Biochemist: The target is a bacterial thioesterase, with the sequence: MEVRDHELDRFGVVNNAVYQNYLEHARHAFLAYREISLSKLLEGNYRPVVTRTELDYVLPLQSGDLFSVQVWLCRITRIKFHFFQQIQKVPLMQTTTRAQVIGTFLGPNNRPVIPDGMKSLLTLENSENA

The starting minibinder is: MPSLLLPDDAEAYITLDEGGTRYIAALVEPPDDPNRPLEIYMAVARSVEEALALLRRYFPDYDFEARRLDEGRYRVVARRRQ

The predicted pose of the binder on its target:
Amino acid sequence: MEVRDHELDRFGVVNNAVYQNYLEHARHAFLAYREISLSKLLEGNYRPVVTRTELDYVLPLQSGDLFSVQVWLCRITRIKFHFFQQIQKVPLMQTTTRAQVIGTFLGPNNRPVIPDGMKSLLTLENSENA
Amino acid sequence: MPSLLLPDDAEAYITLDEGGTRYIAALVEPPDDPNRPLEIYMAVARSVEEALALLRRYFPDYDFEARRLDEGRYRVVARRRQ
């Protein structure tokens, strides 16, 4: 019997809670890549809040797998961001997980808001304004 | 196994997870097209050494070194083998 890791079940398969950690890590990397500093937003009392997550688990991840996490920012409304994400096993790129993640930021007045830097991302992606 | 090449602007790092027992090795591949997703390659390891071994397995044309930034955070430097 394999020695249990906090992120693995008794058989070496990644548990569901750990998938959300991978997805969250990738969203934070996305924000950083787009020059949106989450640490600066937190210092300004802007806190991200996920309000809905939809996950489809297709294949398990196992210890030692290399996987790709893909991040799309699909939509921003006045107060919500919508991410789509996939996790795929490398090298054959077999989909293990699909996710839709909806959330907002709570601003200093504890009201929902999307930071201006994040709103600008979809302005650049709008084909009518490009 | 398909040959994977690192883009010049790829960023690689290793972080200890919140539980303090697992390392996440990550390599960020920026999209070359704004309609493409951001792609982050990840592997989970029990040590920094295991994380580097996983990176070398999937990127065999490269050597990887971890340089500690602070507790549980490492910058990964990639050098192409000659």

Structural biologist: All the structures and binding outcomes we discuss are computed predictions, not measurements.

Biochemist: What does Y58E do in the binder's helix?

Structural biologist: It is expected to hurt. Tyrosine rests against target L66 and V90. Glutamate still reaches both, plus P91, but a charged group probably suits those nonpolar neighbours less well than a ring.

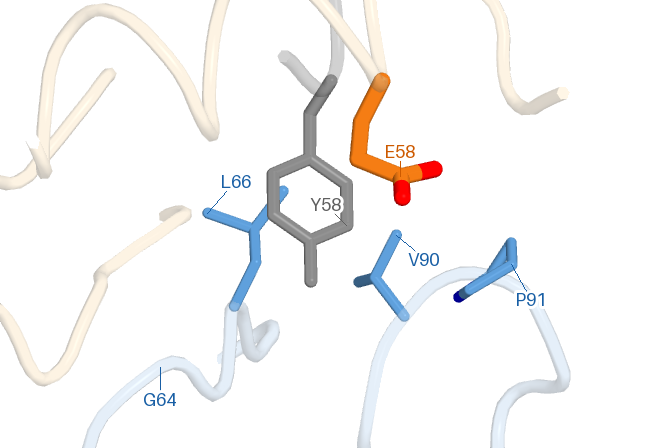
Y58E beside target G64, L66, V90 and P91, with the old side chain gray, the new one orange and target residues blue. Each close-up shows one of several predicted models, with close polar atoms joined by dashes; the text follows the consensus of the predictions, so the two can differ.

Biochemist: And Y13S, in the first strand?

Structural biologist: That is predicted to be damaging. Tyrosine lies against target H25 and hydrogen-bonds to it. Serine, presumably too short, keeps no steady contact, and the binder shifts position.

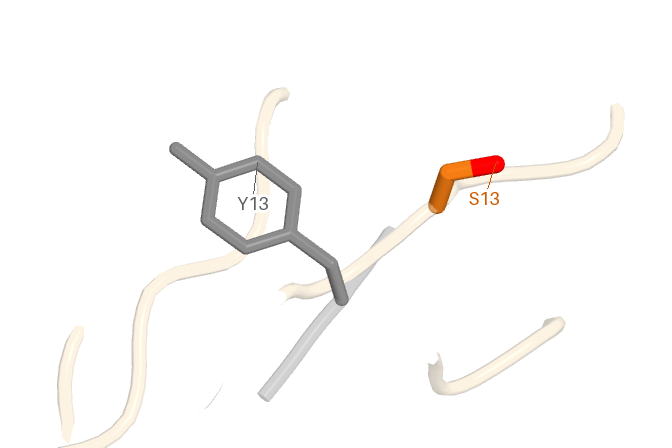
Y13S, with the old binder overlaid on the new pose and no target residue near enough to draw.

Biochemist: What about the loop mutation P31K?

Structural biologist: It is expected to hurt. Proline leans on target Y33, and its rigidity may shape the loop. With lysine the binder cannot be placed reliably, so the new contacts are unknown.

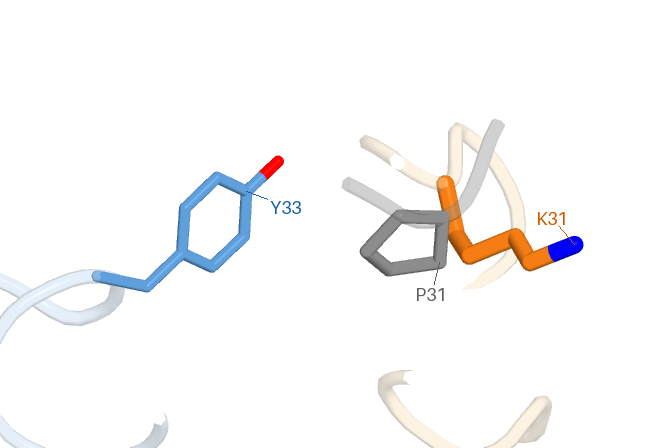
P31K beside target Y33.

Biochemist: How does P37W+Y58S fare?

Structural biologist: The pair is predicted to be damaging. Tryptophan meets target Q70 and W72, as the loop proline does, but serine loses target V90 and only grazes L66, and the pose moves. Losing the tyrosine ring is a plausible cause, though neither mutation is isolated.

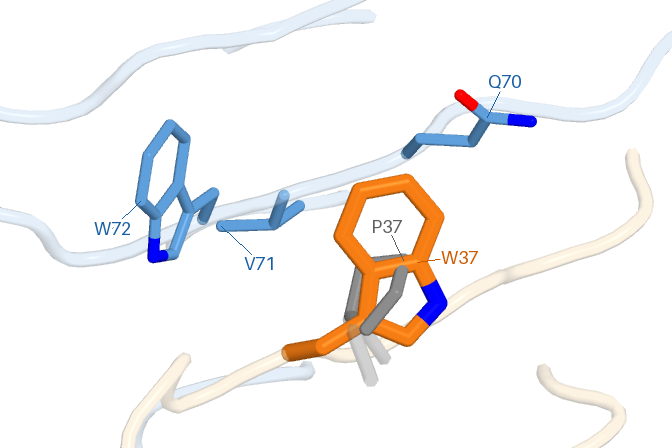
P37W near target Q70, V71 and W72.

Biochemist: And P2D+P37A, both in loops?

Structural biologist: Together they are expected to hurt. Aspartate gives up proline's contact with target P91, while alanine keeps target W72 but loses Q70. Either loss could matter.

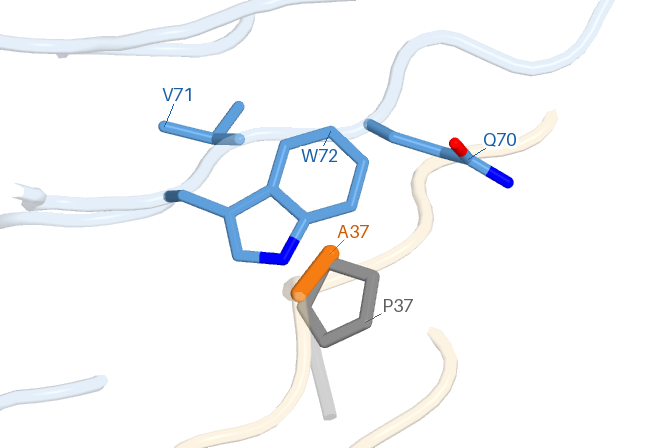
P37A near target Q70, V71 and W72.

Biochemist: What happens with P30A?

Structural biologist: It is predicted to be severely damaging. This loop proline also sits against target Y33, and the alanine variant has no dependable placement. I infer that the adjacent prolines hold a shape that fits that ring.

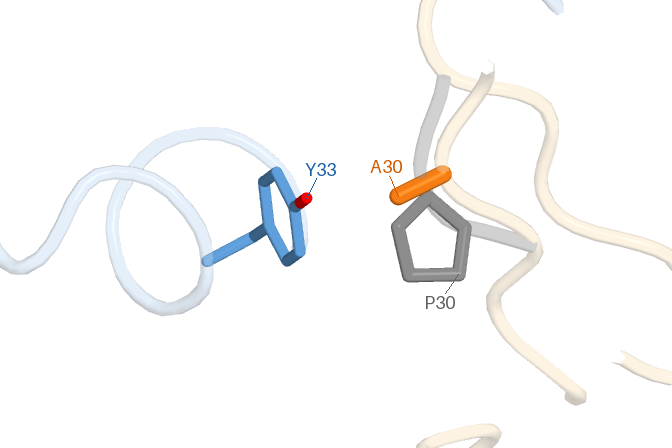
P30A beside target Y33.

Biochemist: What about E39D, in the third strand?

Structural biologist: The mutation is expected to hurt. Glutamate hydrogen-bonds to target S68 and Q70, whereas the shorter aspartate merely rests against Q70. The lost bonds may contribute, as may aspartate's poor fit to strands.

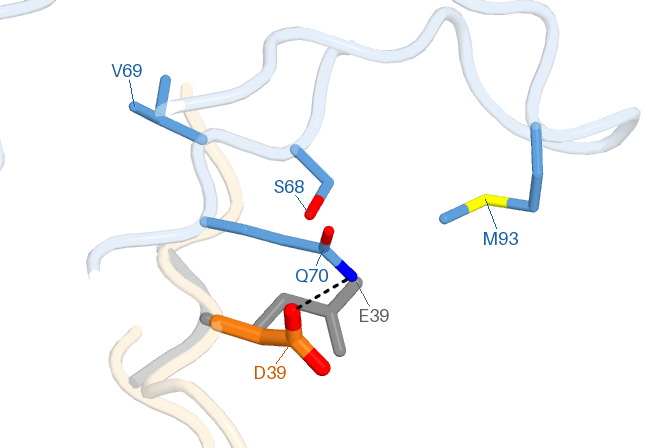
E39D with target S68, V69, Q70 and M93.

Biochemist: And L4Q+I40L?

Structural biologist: This variant is predicted to be damaging. Glutamine loses a faint loop contact with target V90. Leucine, like isoleucine, meets target A26 and A29 and bonds through its backbone to V69, while nearby binder residues even gain contacts. The contacts don't readily explain the result.

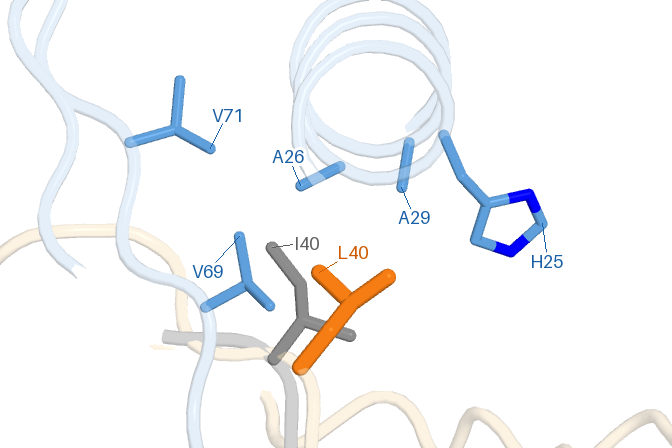
I40L among target H25, A26, A29, V69 and V71.

Biochemist: How about D17H+I40E?

Structural biologist: It is predicted to be tolerated, with no clear gain, so the starting design remains the baseline. Histidine removes a negative loop charge near target E7 and brushes H25. Glutamate keeps the backbone bond to target V69 and adds hydrogen bonds to H25 and the backbone of A26. Those gains may offset the cost of partly burying a charge.

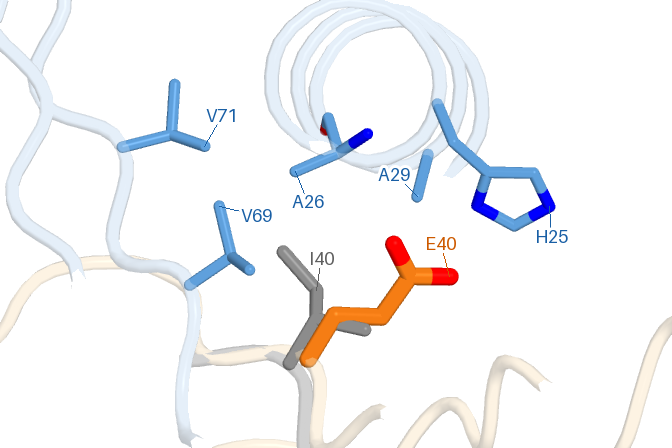
I40E among target H25, A26, A29, V69 and V71.

Biochemist: What does I24R+E39T do?

Structural biologist: It is expected to help, and becomes the baseline. In the second strand, isoleucine hardly reaches target H25. Arginine forms a salt bridge with target E7, hydrogen-bonds to N21 and H25, and lies along Y22 and H25. Threonine gives up glutamate's bonds to target S68 and Q70, so those are dispensable here. Arginine's reach and threonine's preference for strands could both contribute.

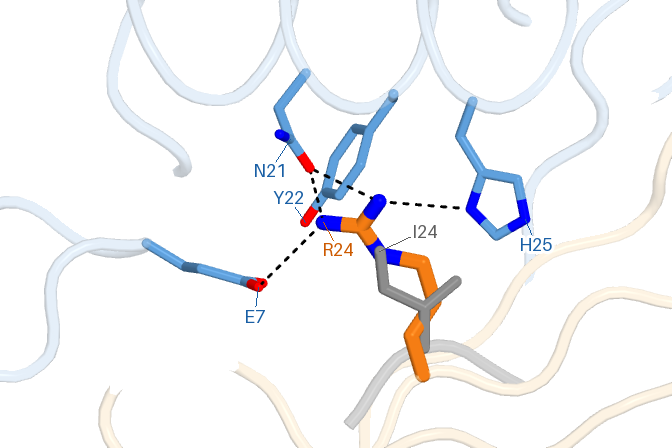
I24R with target E7, N21, Y22 and H25.

Biochemist: On that baseline, what about L38F?

Structural biologist: It is predicted to be advantageous and is carried forward. In the third strand, phenylalanine keeps leucine's contacts with target A29, F30 and Y33 and its backbone bond to V71, and now also presses against V71. The larger ring probably fills this hydrophobic pocket better. Binder Y13 also regains its hydrogen bond to target H25.

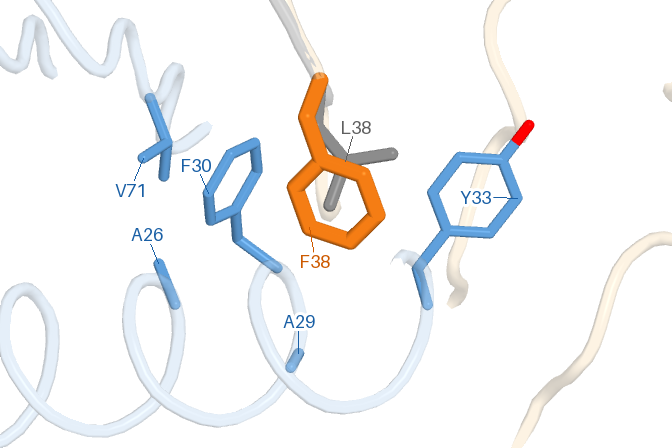
L38F among target A26, A29, F30, Y33 and V71.

Biochemist: How does Y58E behave in this setting?

Structural biologist: Again it is expected to hurt. Glutamate keeps target L66 and V90 and adds P91, but binder Y41 and A43 lose target L66. Although binder R22 gains a salt bridge with target E7, the nonpolar patch still seems to prefer tyrosine.

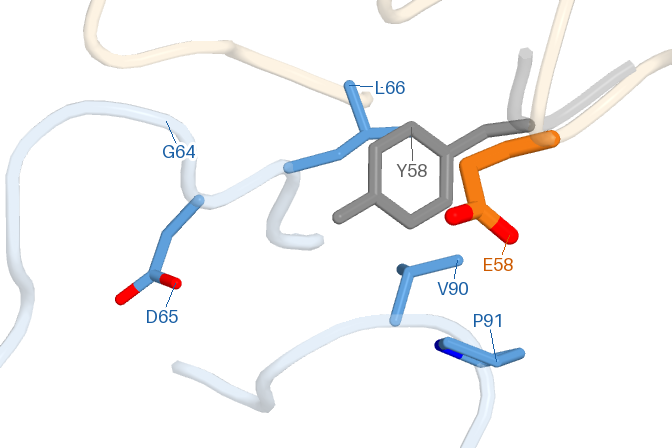
Y58E with target G64, D65, L66, V90 and P91.

Biochemist: And A26S, in the binder's second strand?

Structural biologist: That is predicted to be damaging. Alanine and serine both only skim target H25, but binder Y13 loses its hold on that histidine. The added hydroxyl may disturb their arrangement.

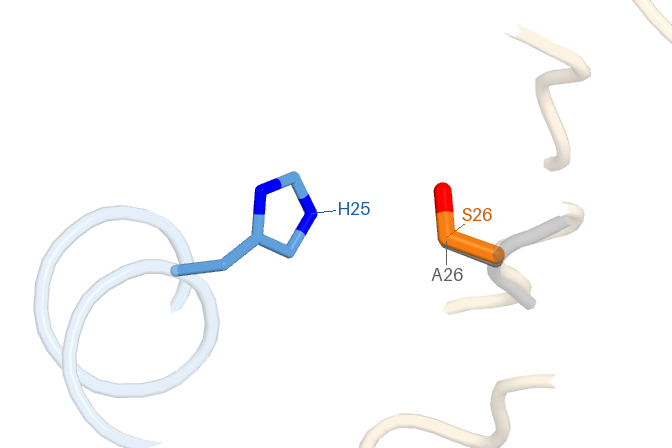
A26S beside target H25.

Biochemist: What about F38I?

Structural biologist: It is expected to hurt badly. Isoleucine keeps target F30, Y33 and the backbone bond to V71, and picks up R34, but no longer nestles against A29 or V71. Binder R24, I40 and Y41 lose interactions too. A smaller, branched side chain apparently cannot fill the space the ring occupies.

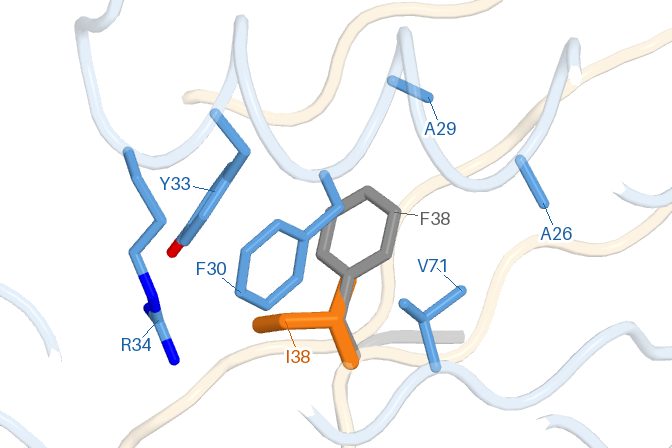
F38I among target A26, A29, F30, Y33, R34 and V71.

Biochemist: How does E18P+V44E fare?

Structural biologist: The combination is predicted to be advantageous, and both mutations join the baseline. In the third strand, glutamate keeps valine's contact with target Y22 and adds a hydrogen bond to it. Binder position 18 has no lasting target contact either way, though proline might stiffen its loop. Their contributions can't be separated.

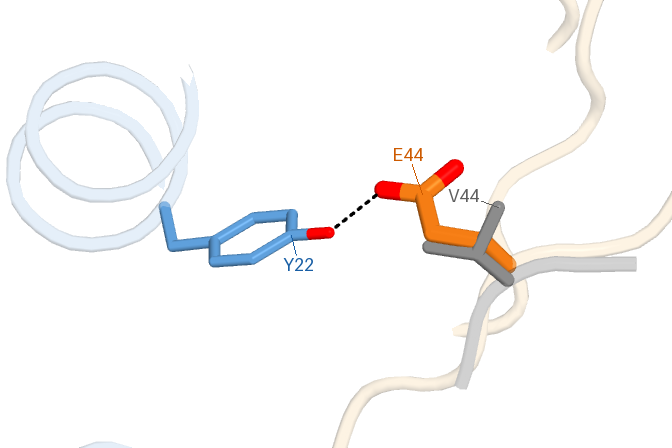
V44E beside target Y22.

Biochemist: And R22E+Y58E?

Structural biologist: That variant is predicted to be strongly damaging. Binder position 22 loses its light touch on target L8. Position 58 stays against target L66 and V90 but loses tyrosine's hydrogen bond to the G64 backbone, and binder Y13 lets go of target H25. Y58E is unfavorable alone on earlier baselines; R22E might add repulsion near target E7.

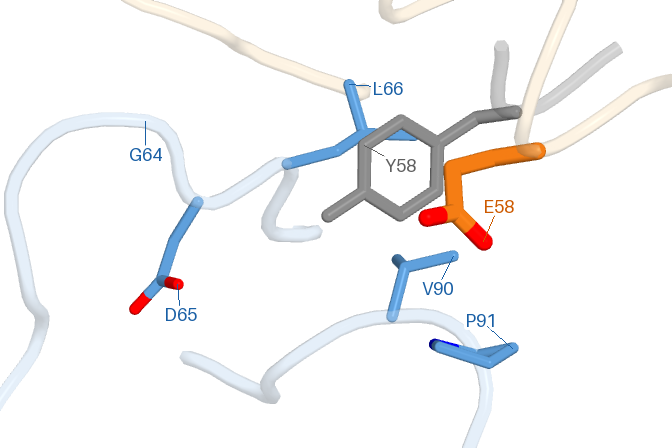
Y58E with target G64, D65, L66, V90 and P91.

Biochemist: Which design comes out best overall?

Structural biologist: The one carrying E18P+I24R+L38F+E39T+V44E, which together are expected to help greatly relative to the start. Its interface is confidently modelled, and its sequence is: MPSLLLPDDAEAYITLDPGGTRYRAALVEPPDDPNRPFTIYMAEARSVEEALALLRRYFPDYDFEARRLDEGRYRVVARRRQ

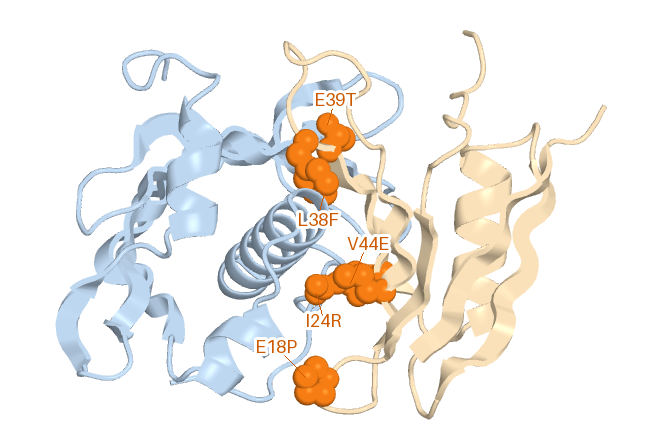
The final complex, with the target pale blue, the binder pale orange and side chains that differ from the start as orange spheres.

Biochemist: So what does this target want from a binder?

Structural biologist: The predictions favor a strand that pairs with the target's, with binder positions 38, 40 and 42 bonding to the backbone of target V71, V69 and F67. Phenylalanine is preferred at 38, against target A29, F30, Y33 and V71. Binder I40, Y41 and M42 supply further packing, although the last two are never varied and position 40 accepts glutamate alongside D17H.

Around that strand, they favor prolines at binder 30 and 31 against target Y33, tyrosine at 13 for target H25, and tyrosine at 58 over target L66 and V90. Long polar side chains appear useful near target N21, Y22 and H25, namely binder R24 and E44, though each arrives with a second mutation. The case for keeping binder P37 also rests on paired mutations.

In the binder, the predictions argue against replacing P30 or P31, shrinking Y13, or placing isoleucine at 38, serine at 26, aspartate at 39 or a negative charge at 58.